The target was a Lachnospiraceae protein containing a replication initiator A N-terminal domain, and the sequence used may cover only one domain.

Target sequence: MAKKSFKPDYNACIGNNKHENFGSIYESMVKSEQFKALSNPARMLYVLCRIQHKSSAGKACLHNHSEEFGVKYPDSCFVFPAKQQLEYGLQRTNSQRYFKELIEKGFIEKYESNEHRKKVNVYRFVSNWKN

Starting minibinder, 94 residues: GPIELTPAELFEVLQEALERVAAREPSVTPEKAEAIAKEAKEILDDLDKEDEEAAKLNAEDAGQTFRDMVNDHVGDEAAADEFLELFREVVEEQ

The predicted pose of the binder on its target:
């Protein structure tokens, strides 16, 4: 990433921390018919999933889950535990509804369910929406 | 403080509130009530297991989500609002 020097009036357009993690949202996606077919809550949830995927807390949680169960996950995988959803202001019943929509519309998949001893869902970003 | 219920308790409250609103609002047909209950059950069953085993959910937040679900299935905002009032009543009876 290129080093930047910002004028004071650009402060609203940069992160609050010097080495802040962020998620990429691409113009080609948000202009696609597939993304436009999502409900507004599902669009917002997707954006938050992209941020969660890159967040320190999200990456640490997936790493700990991977270590606990001896499973390696693709780089496109993420978890979104209830406590971290609360940090984004999400309500669990509400967000669960829109996770379902994102899966149905081909934006994410449930890579590993919360069955048996694995107590969290593991999701993965997929490109099915591009078809 | 806010009322919190388990997923199983929330589903029971939902079903009772659906039964009550269906008795009063023709737009909430038996078929639609069943579809709403099915969606709600799927959502509640798919929550992370640690939340299901130990954690309770904010009943008002769940009620708002179920109200939106009713409106989406039924297309009658007044019936969805009445559902939410009945849902709140059933929660208070717990």
């Amino acid at each position: 990433m290129a080093k930047k020097s910002f004028k004071p009036d650009y402060n609203a357009c940069i992160g609050n921390n010097k080495h802040e993690n962020f998620g990429s949202i691409y113009e080609s996606m948000v202009k696609s018919e597939q993304f436009k077919a999502l409900s507004n809550p599902a669009r917002m949830l997707y954006v938050l999933c992209r941020i969660q995927h890159k967040s320190s807390a999200g990456k640490a949680c997936l790493h700990n889950h991977s270590e606990e169960f001896g499973v390696k996950y693709p780089d496109s995988c993420f978890v979104f535990p209830a406590k971290q959803q609360l940090e984004y202001g999400l309500q669990r019943t509400n967000s669960q509804r829109y996770f379902k929509e994102l899966i149905e519309k081909g934006f994410i998949e449930k890579y590993e369910s919360n069955e048996h001893r694995k107590k969290v869902n593991v999701y993965r970003f997929v490109s099915n929406w591009k078809n | 403080g806010p009322i919190e219920l388990t997923p199983a308790e929330l589903f029971e409250v939902l079903q009772e509130a659906l039964e009550r609103v269906a008795a009063r609002e023709p737009s909430v047909t038996p078929e639609k009530a069943e579809a709403i209950a099915k969606e709600a059950k799927e959502i509640l069953d798919d929550l992370d297991k640690e939340d299901e085993e130990a954690a309770k959910l904010n009943a008002e937040d769940a009620g708002q989500t179920f109200r939106d679900m009713v409106n989406d299935h039924v297309g009658d905002e007044a019936a969805a609002d009445e559902f939410l009032e009945l849902f709140r009543e059933v929660v208070e009876e717990q």

The site was a basic patch running from target Q91 to K100, mostly helical, together with strand residue K110 and the loop from N114 to N121. The binder faced it with helices 2 and 3 and their connecting loop. Below, every residue numbered 80 or higher is the target's, and the rest are the binder's. All structures and binding changes were computed, and none were measured at the bench. Each trial mutated the best design so far, called the template.

Trial 1 combined L47A and D51S. Binder L47, in helix 2, lay against target R92 and Q96 and made a backbone hydrogen bond to N114, while loop residue D51 had no steady partner. When introduced into this binder, the mutations were predicted to impair binding severely. No reliable pose emerged, perhaps because alanine left the leucine's space unfilled.

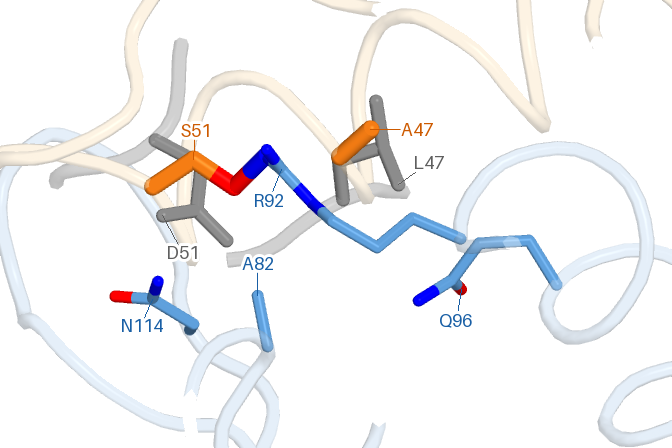
L47A and D51S near target A82, R92, Q96 and N114, with old side chains gray, new ones orange and target residues blue. In every panel, a dashed line is a polar contact in that particular model; only those that persist from model to model count as bonds in the text.

Trial 2 made E39Q and D48G in helix 2. E39 formed a salt bridge with target R97, and D48 touched V120 and hydrogen-bonded to N121. Much weaker binding was computed for the pair, with no dependable placement. Losing either acid, or loosening the helix with glycine, could have been responsible.

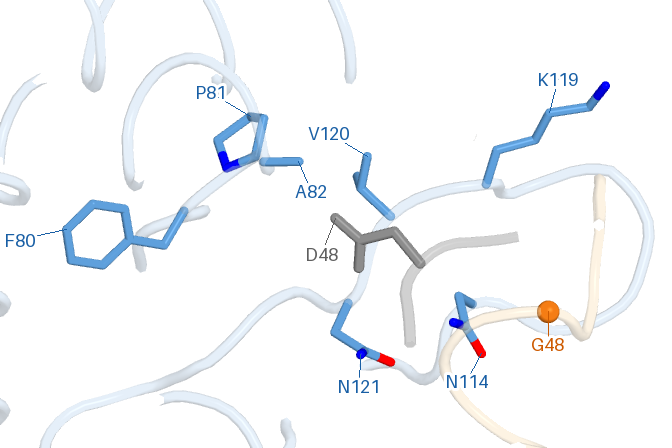
D48G laid onto the template's pose, near target K119, V120 and N121.

Trial 3 paired E50W with A62N. Loop residue E50 grazed target K119 and V120, and A62 in helix 3 rested on T93. As a result of the mutations, much predicted affinity was lost. The pose became uncertain, possibly because the larger side chains crowded the interface.

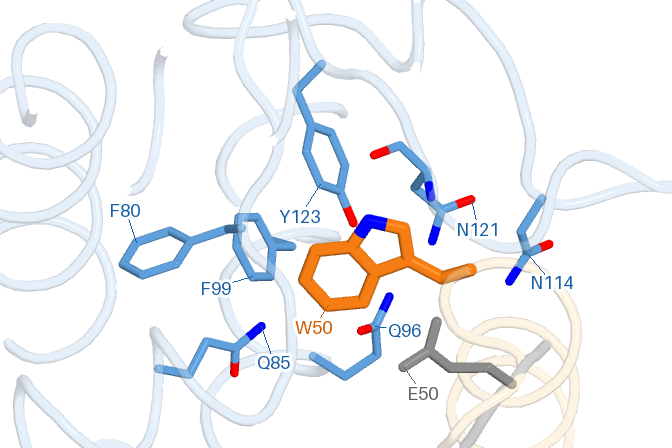
E50W laid onto the template's pose, near target Q96, N114, N121 and Y123.

Trial 4 tested I43V and A62R. I43 in helix 2 packed against target Q96 and R97, and A62 against T93. In this binder, the changes were predicted to impair binding greatly, and no convincing complex formed. Valine may have thinned the packing, while arginine brought bulk and positive charge toward an already basic surface.

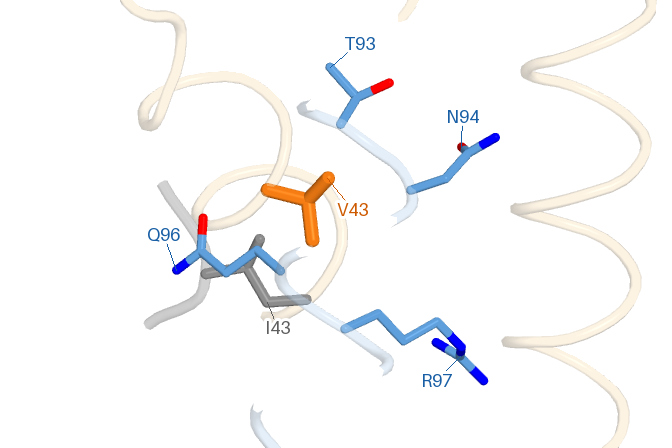
I43V beside target T93, N94, Q96 and R97.

Trial 5 introduced E52D and A62S. Loop residue E52 had no lasting target contact, and A62 sat on T93. Tighter binding was computed, and this design became the template. S62 kept the packing and added a hydrogen bond to T93, while D52 brushed K118. The pose shifted, giving up backbone hydrogen bonds from D46 to N114 and N121 and from L47 to N114. A small hydroxyl side chain plausibly suited the threonine, although neither mutation was tested alone.

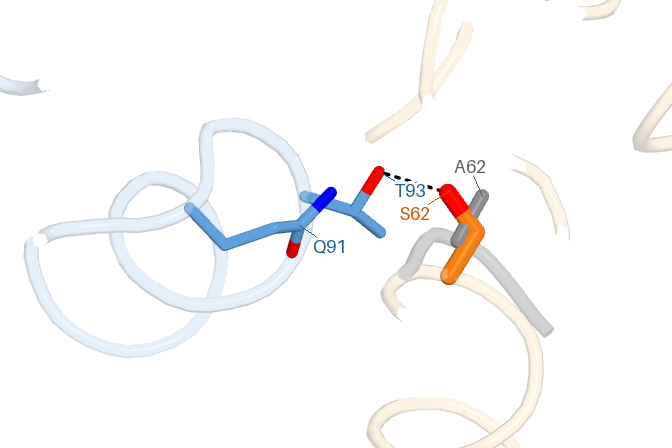
A62S beside target Q91 and T93.

Trial 6 made E39D and F66E. E39 paired with target R97, and F66 in helix 3 covered T93. With these mutations, predicted affinity fell sharply, and the binder had no trustworthy pose. Aspartate may have reached R97 poorly, and glutamate put a charge where an aromatic ring had packed.

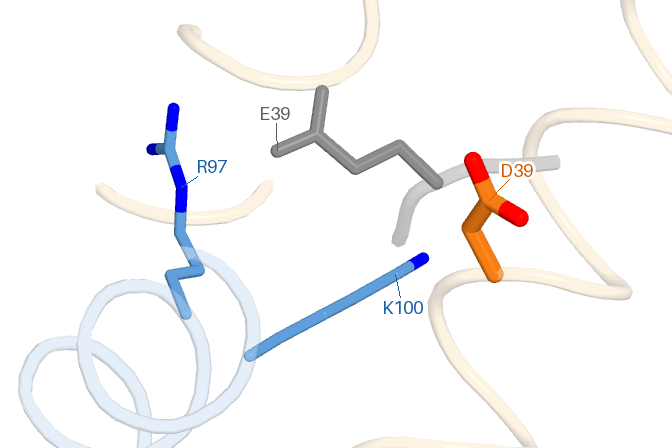
E39D near target R97 and K100.

Trial 7 combined D46N and S62A. D46 in helix 2 formed a salt bridge with target K110, and S62 hydrogen-bonded to T93. Once introduced, the pair was predicted to impair binding heavily. N46 held K110 by a hydrogen bond, and A62 scarcely reached T93. In a shifted pose, L47 and D48 regained contacts with the target loop, apparently too little to offset the lost charge pair and hydroxyl.

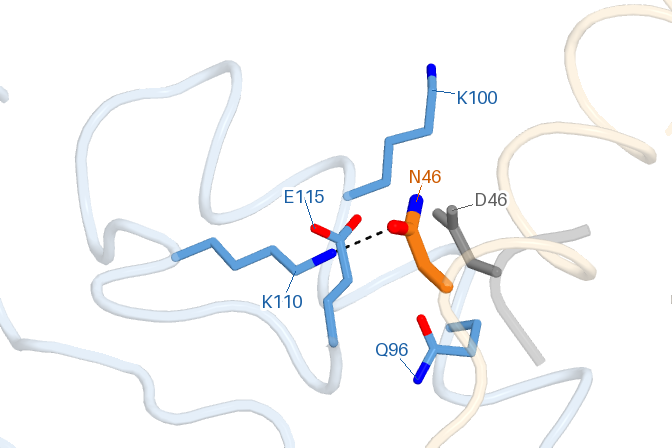
D46N among target Q96, K100, K110 and E115.

Trial 8 paired D46N with T65A. D46 bridged to target K110, while T65 in helix 3 touched T93 and N94 and hydrogen-bonded to the latter. Computed binding was far weaker, with no settled pose. Both mutations removed polar groups or charges that probably helped position the helices.

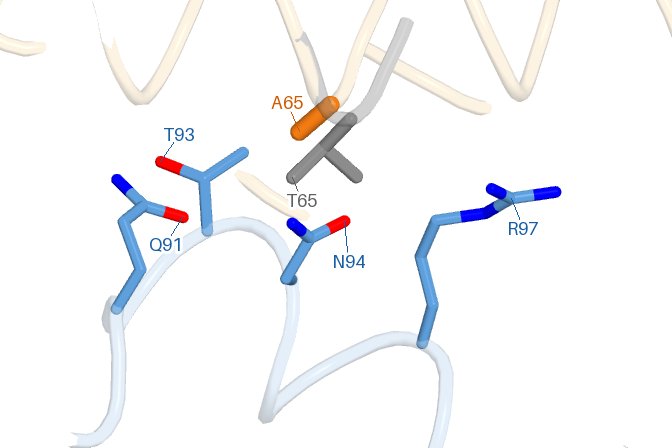
T65A near target Q91, T93, N94 and R97.

Trial 9 tested L47M and S62T. L47 now lay across target R92, T93 and Q96, and S62 bonded to T93. As a result of the pair, predicted affinity was lost. M47 no longer packed against R92, although backbone hydrogen bonds appeared at binder positions 46 to 48. T62 kept its bond to T93, so the cost may have come from methionine's shape or threonine's extra methyl group.

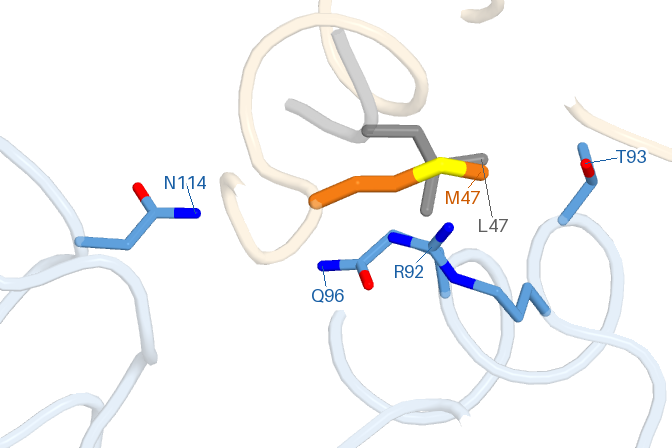
L47M beside target R92, T93, Q96 and N114.

Trial 10 made E50G and D61N. In this template, E50 formed a salt bridge with target R92 and a hydrogen bond with N121, and D61 in helix 3 leaned on Q91. In this binder, the mutations were predicted to impair binding. N61 still met Q91, but G50 only skimmed E115 and K118, suggesting that the binder loop had lost an anchor.

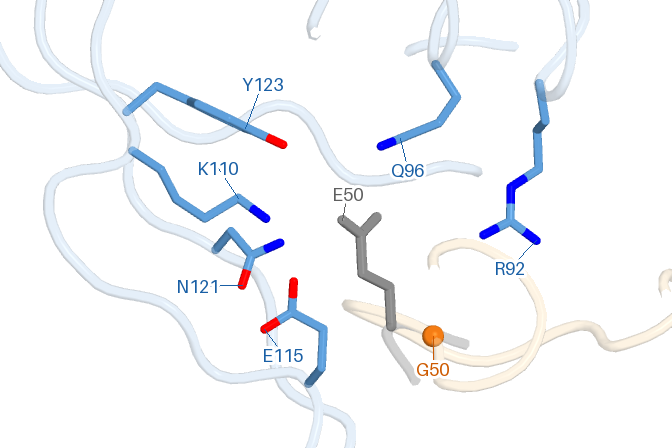
E50G near target R92, Q96, E115 and N121.

Trial 11 introduced D61S and S62A, at residues that touched target Q91 and T93, respectively. Weaker binding was computed for them. S61 gained a hydrogen bond to Q91 and T65 gained packing against R97, while A62 touched T93 without bonding to it. The missing hydroxyl at 62 or the reduced negative charge may have outweighed the gains.

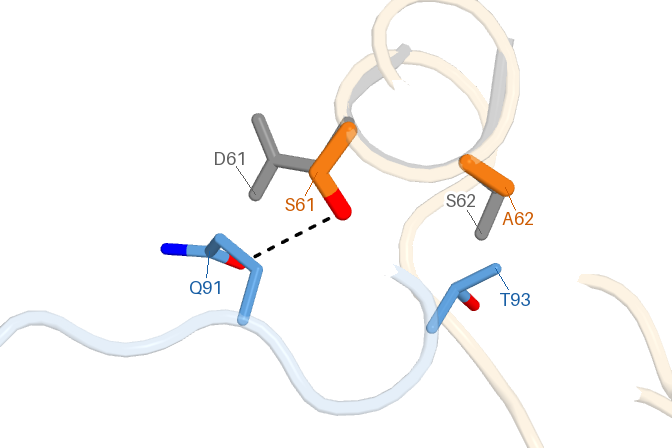
D61S and S62A beside target Q91 and T93.

Trial 12 combined L57V and S62G. Loop residue L57 rested on target R92, and S62 bonded to T93. Predicted affinity dropped as a result. V57 still met R92, but G62 hardly reached T93, which made the loss of serine's side chain the more visible explanation.

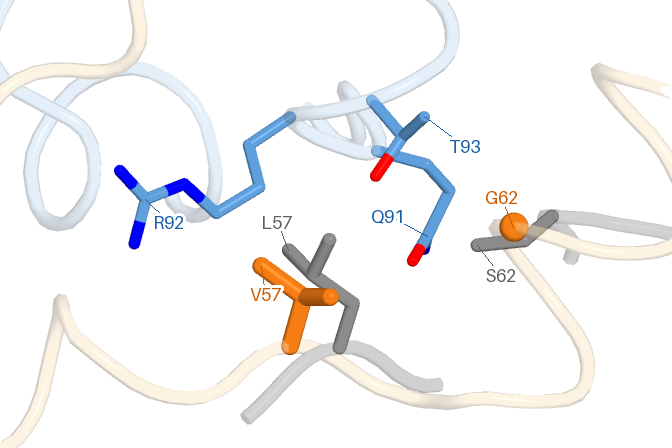
L57V and S62G near target Q91, R92 and T93.

Trial 13 made E39Q and D72N. E39 and D72 formed salt bridges with target R97 from helices 2 and 3. Introduced together, the amides were predicted to impair binding severely, and no reliable pose remained. Because they nearly preserved side-chain size, charge was probably what mattered around R97.

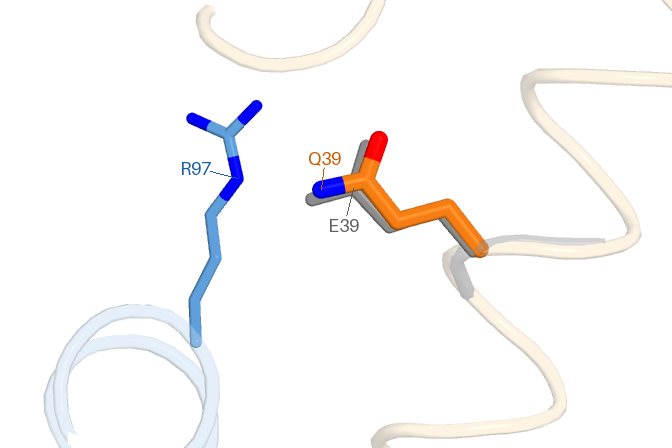
E39Q laid onto the template's pose, beside target R97.

Trial 14 tested I43N and K49D. I43 lay on target Q96 and R97, and K49, at the end of helix 2, touched E115. Far weaker binding was computed, with the binder's placement unresolved. Asparagine likely spoiled a nonpolar contact, and aspartate may have repelled E115.

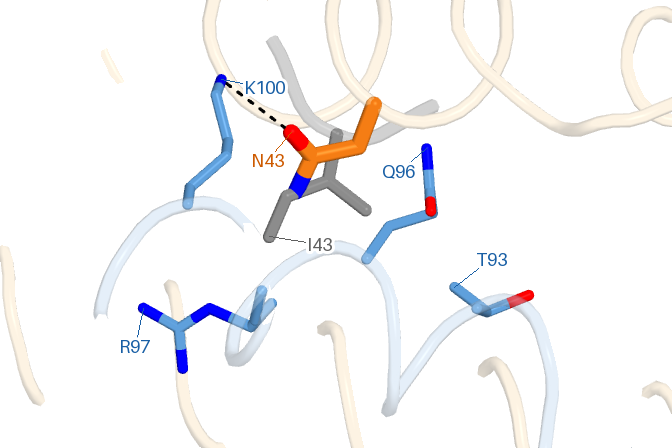
I43N among target T93, Q96, R97 and K100.

Trial 15 paired L47Y with K49H. L47 packed against target R92, T93 and Q96, and K49 against E115. The mutations cost much of the predicted affinity. The pose shifted, leaving Y47 only grazing R92 and H49 brushing K119 and V120, while D46 and D48 picked up bonds to N121. Tyrosine was perhaps too large for the leucine's place.

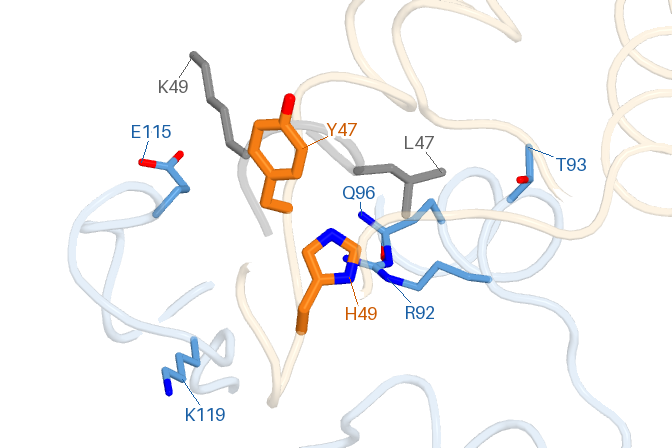
L47Y and K49H near target R92, T93, Q96, E115 and K119.

Trial 16 introduced N58D and D72E. Loop residue N58 lightly touched target Q91, and D72 paired with R97. In this binder, the changes were predicted to impair binding. D58 had no steady partner, and E72 kept the salt bridge, so the contacts did not clearly explain the result.

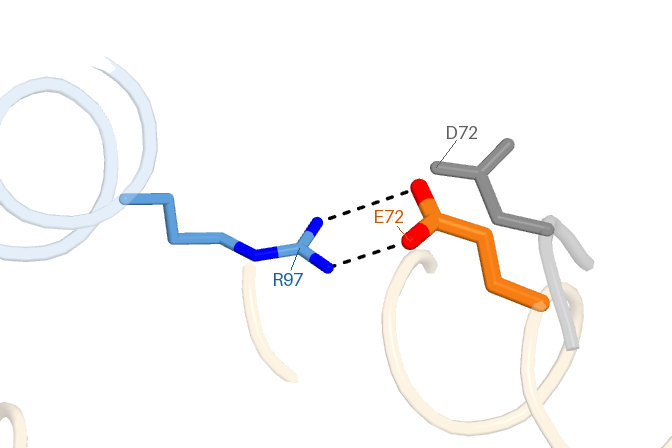
D72E beside target R97.

Trial 17 made E42A and L47P in helix 2. E42 formed a salt bridge with target K100, and L47 covered R92, T93 and Q96. Computed binding was much weaker, with no credible pose. Alanine removed a charge, and proline probably distorted the helix as well as its packing.

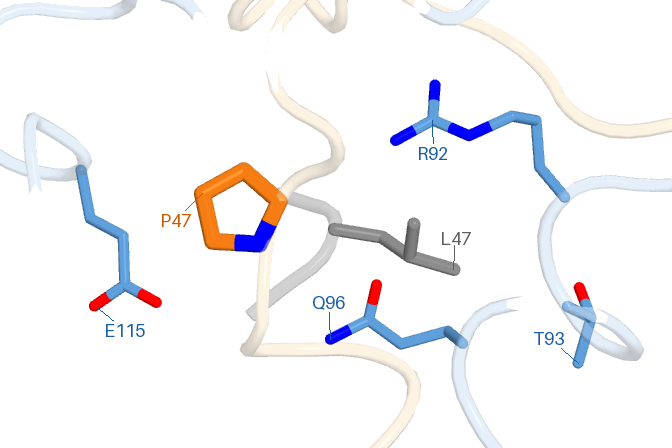
L47P laid onto the template's pose, near target R92, T93, Q96 and E115.

Trial 18 combined I36V and E50Q. I36 in helix 2 had no steady target contact, while E50 bridged to R92 and hydrogen-bonded to N121. As a result of the mutations, predicted affinity was gained, and this design became the template. V36 remained without a partner, and Q50 hydrogen-bonded to Q96 and packed against N121. D52 now formed the salt bridge with R92 and bonded to the backbone of A82, and D51 engaged K118. Glutamine may have allowed a better loop arrangement, although a contribution from V36 could not be excluded.

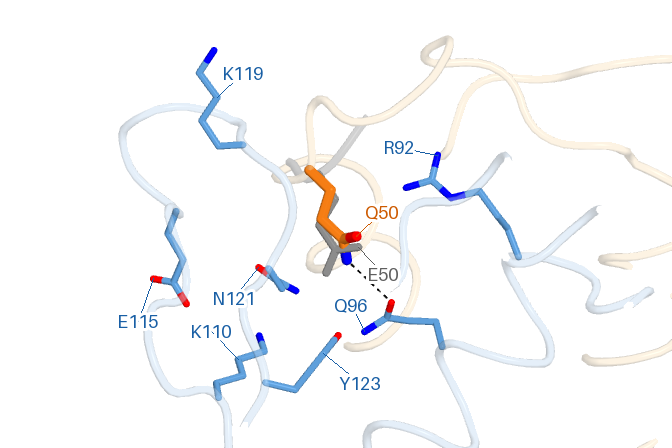
E50Q among target R92, Q96, K110 and N121.

The trial 18 design was the best overall. It carried I36V, E50Q, E52D and A62S, had a confidently modelled interface, and was predicted to bind far better than the start.

Final sequence: GPIELTPAELFEVLQEALERVAAREPSVTPEKAEAVAKEAKEILDDLDKQDDEAAKLNAEDSGQTFRDMVNDHVGDEAAADEFLELFREVVEEQ

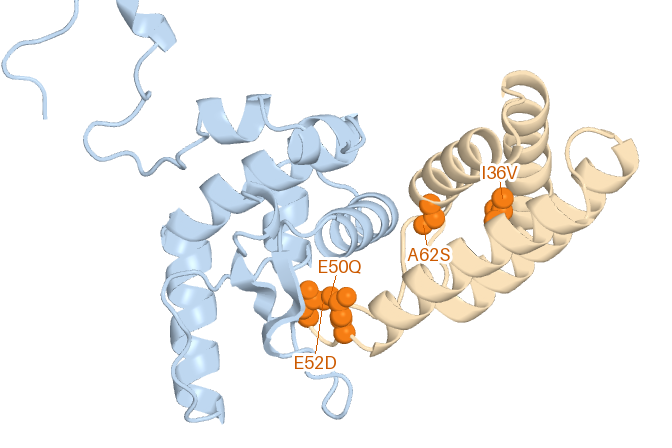
The final complex, with the target pale blue, the binder pale orange and side chains that differ from the start as orange spheres.

Mutations always came in pairs, so the preferences at single positions remained inferences. The predictions favored acids facing the target's basic residues: binder E39 and D72 at R97, E42 at K100, and D46 at K110. They also favored keeping the nonpolar packing of I43, L47, L57 and F66 along target R92, T93, Q96 and R97. M69 lay against R97 too, but was never varied. Small polar side chains suited helix 3, with D61 at Q91, S62 at T93 and T65 at N94, while the best loop offered a neutral Q50 to Q96 and an acidic D52 to R92. The predictions disfavored neutralizing the helical acids, shrinking I43, replacing L47 with smaller, bulkier or more flexible residues, putting large side chains at 50 or 62, and placing glycine or proline in the interface.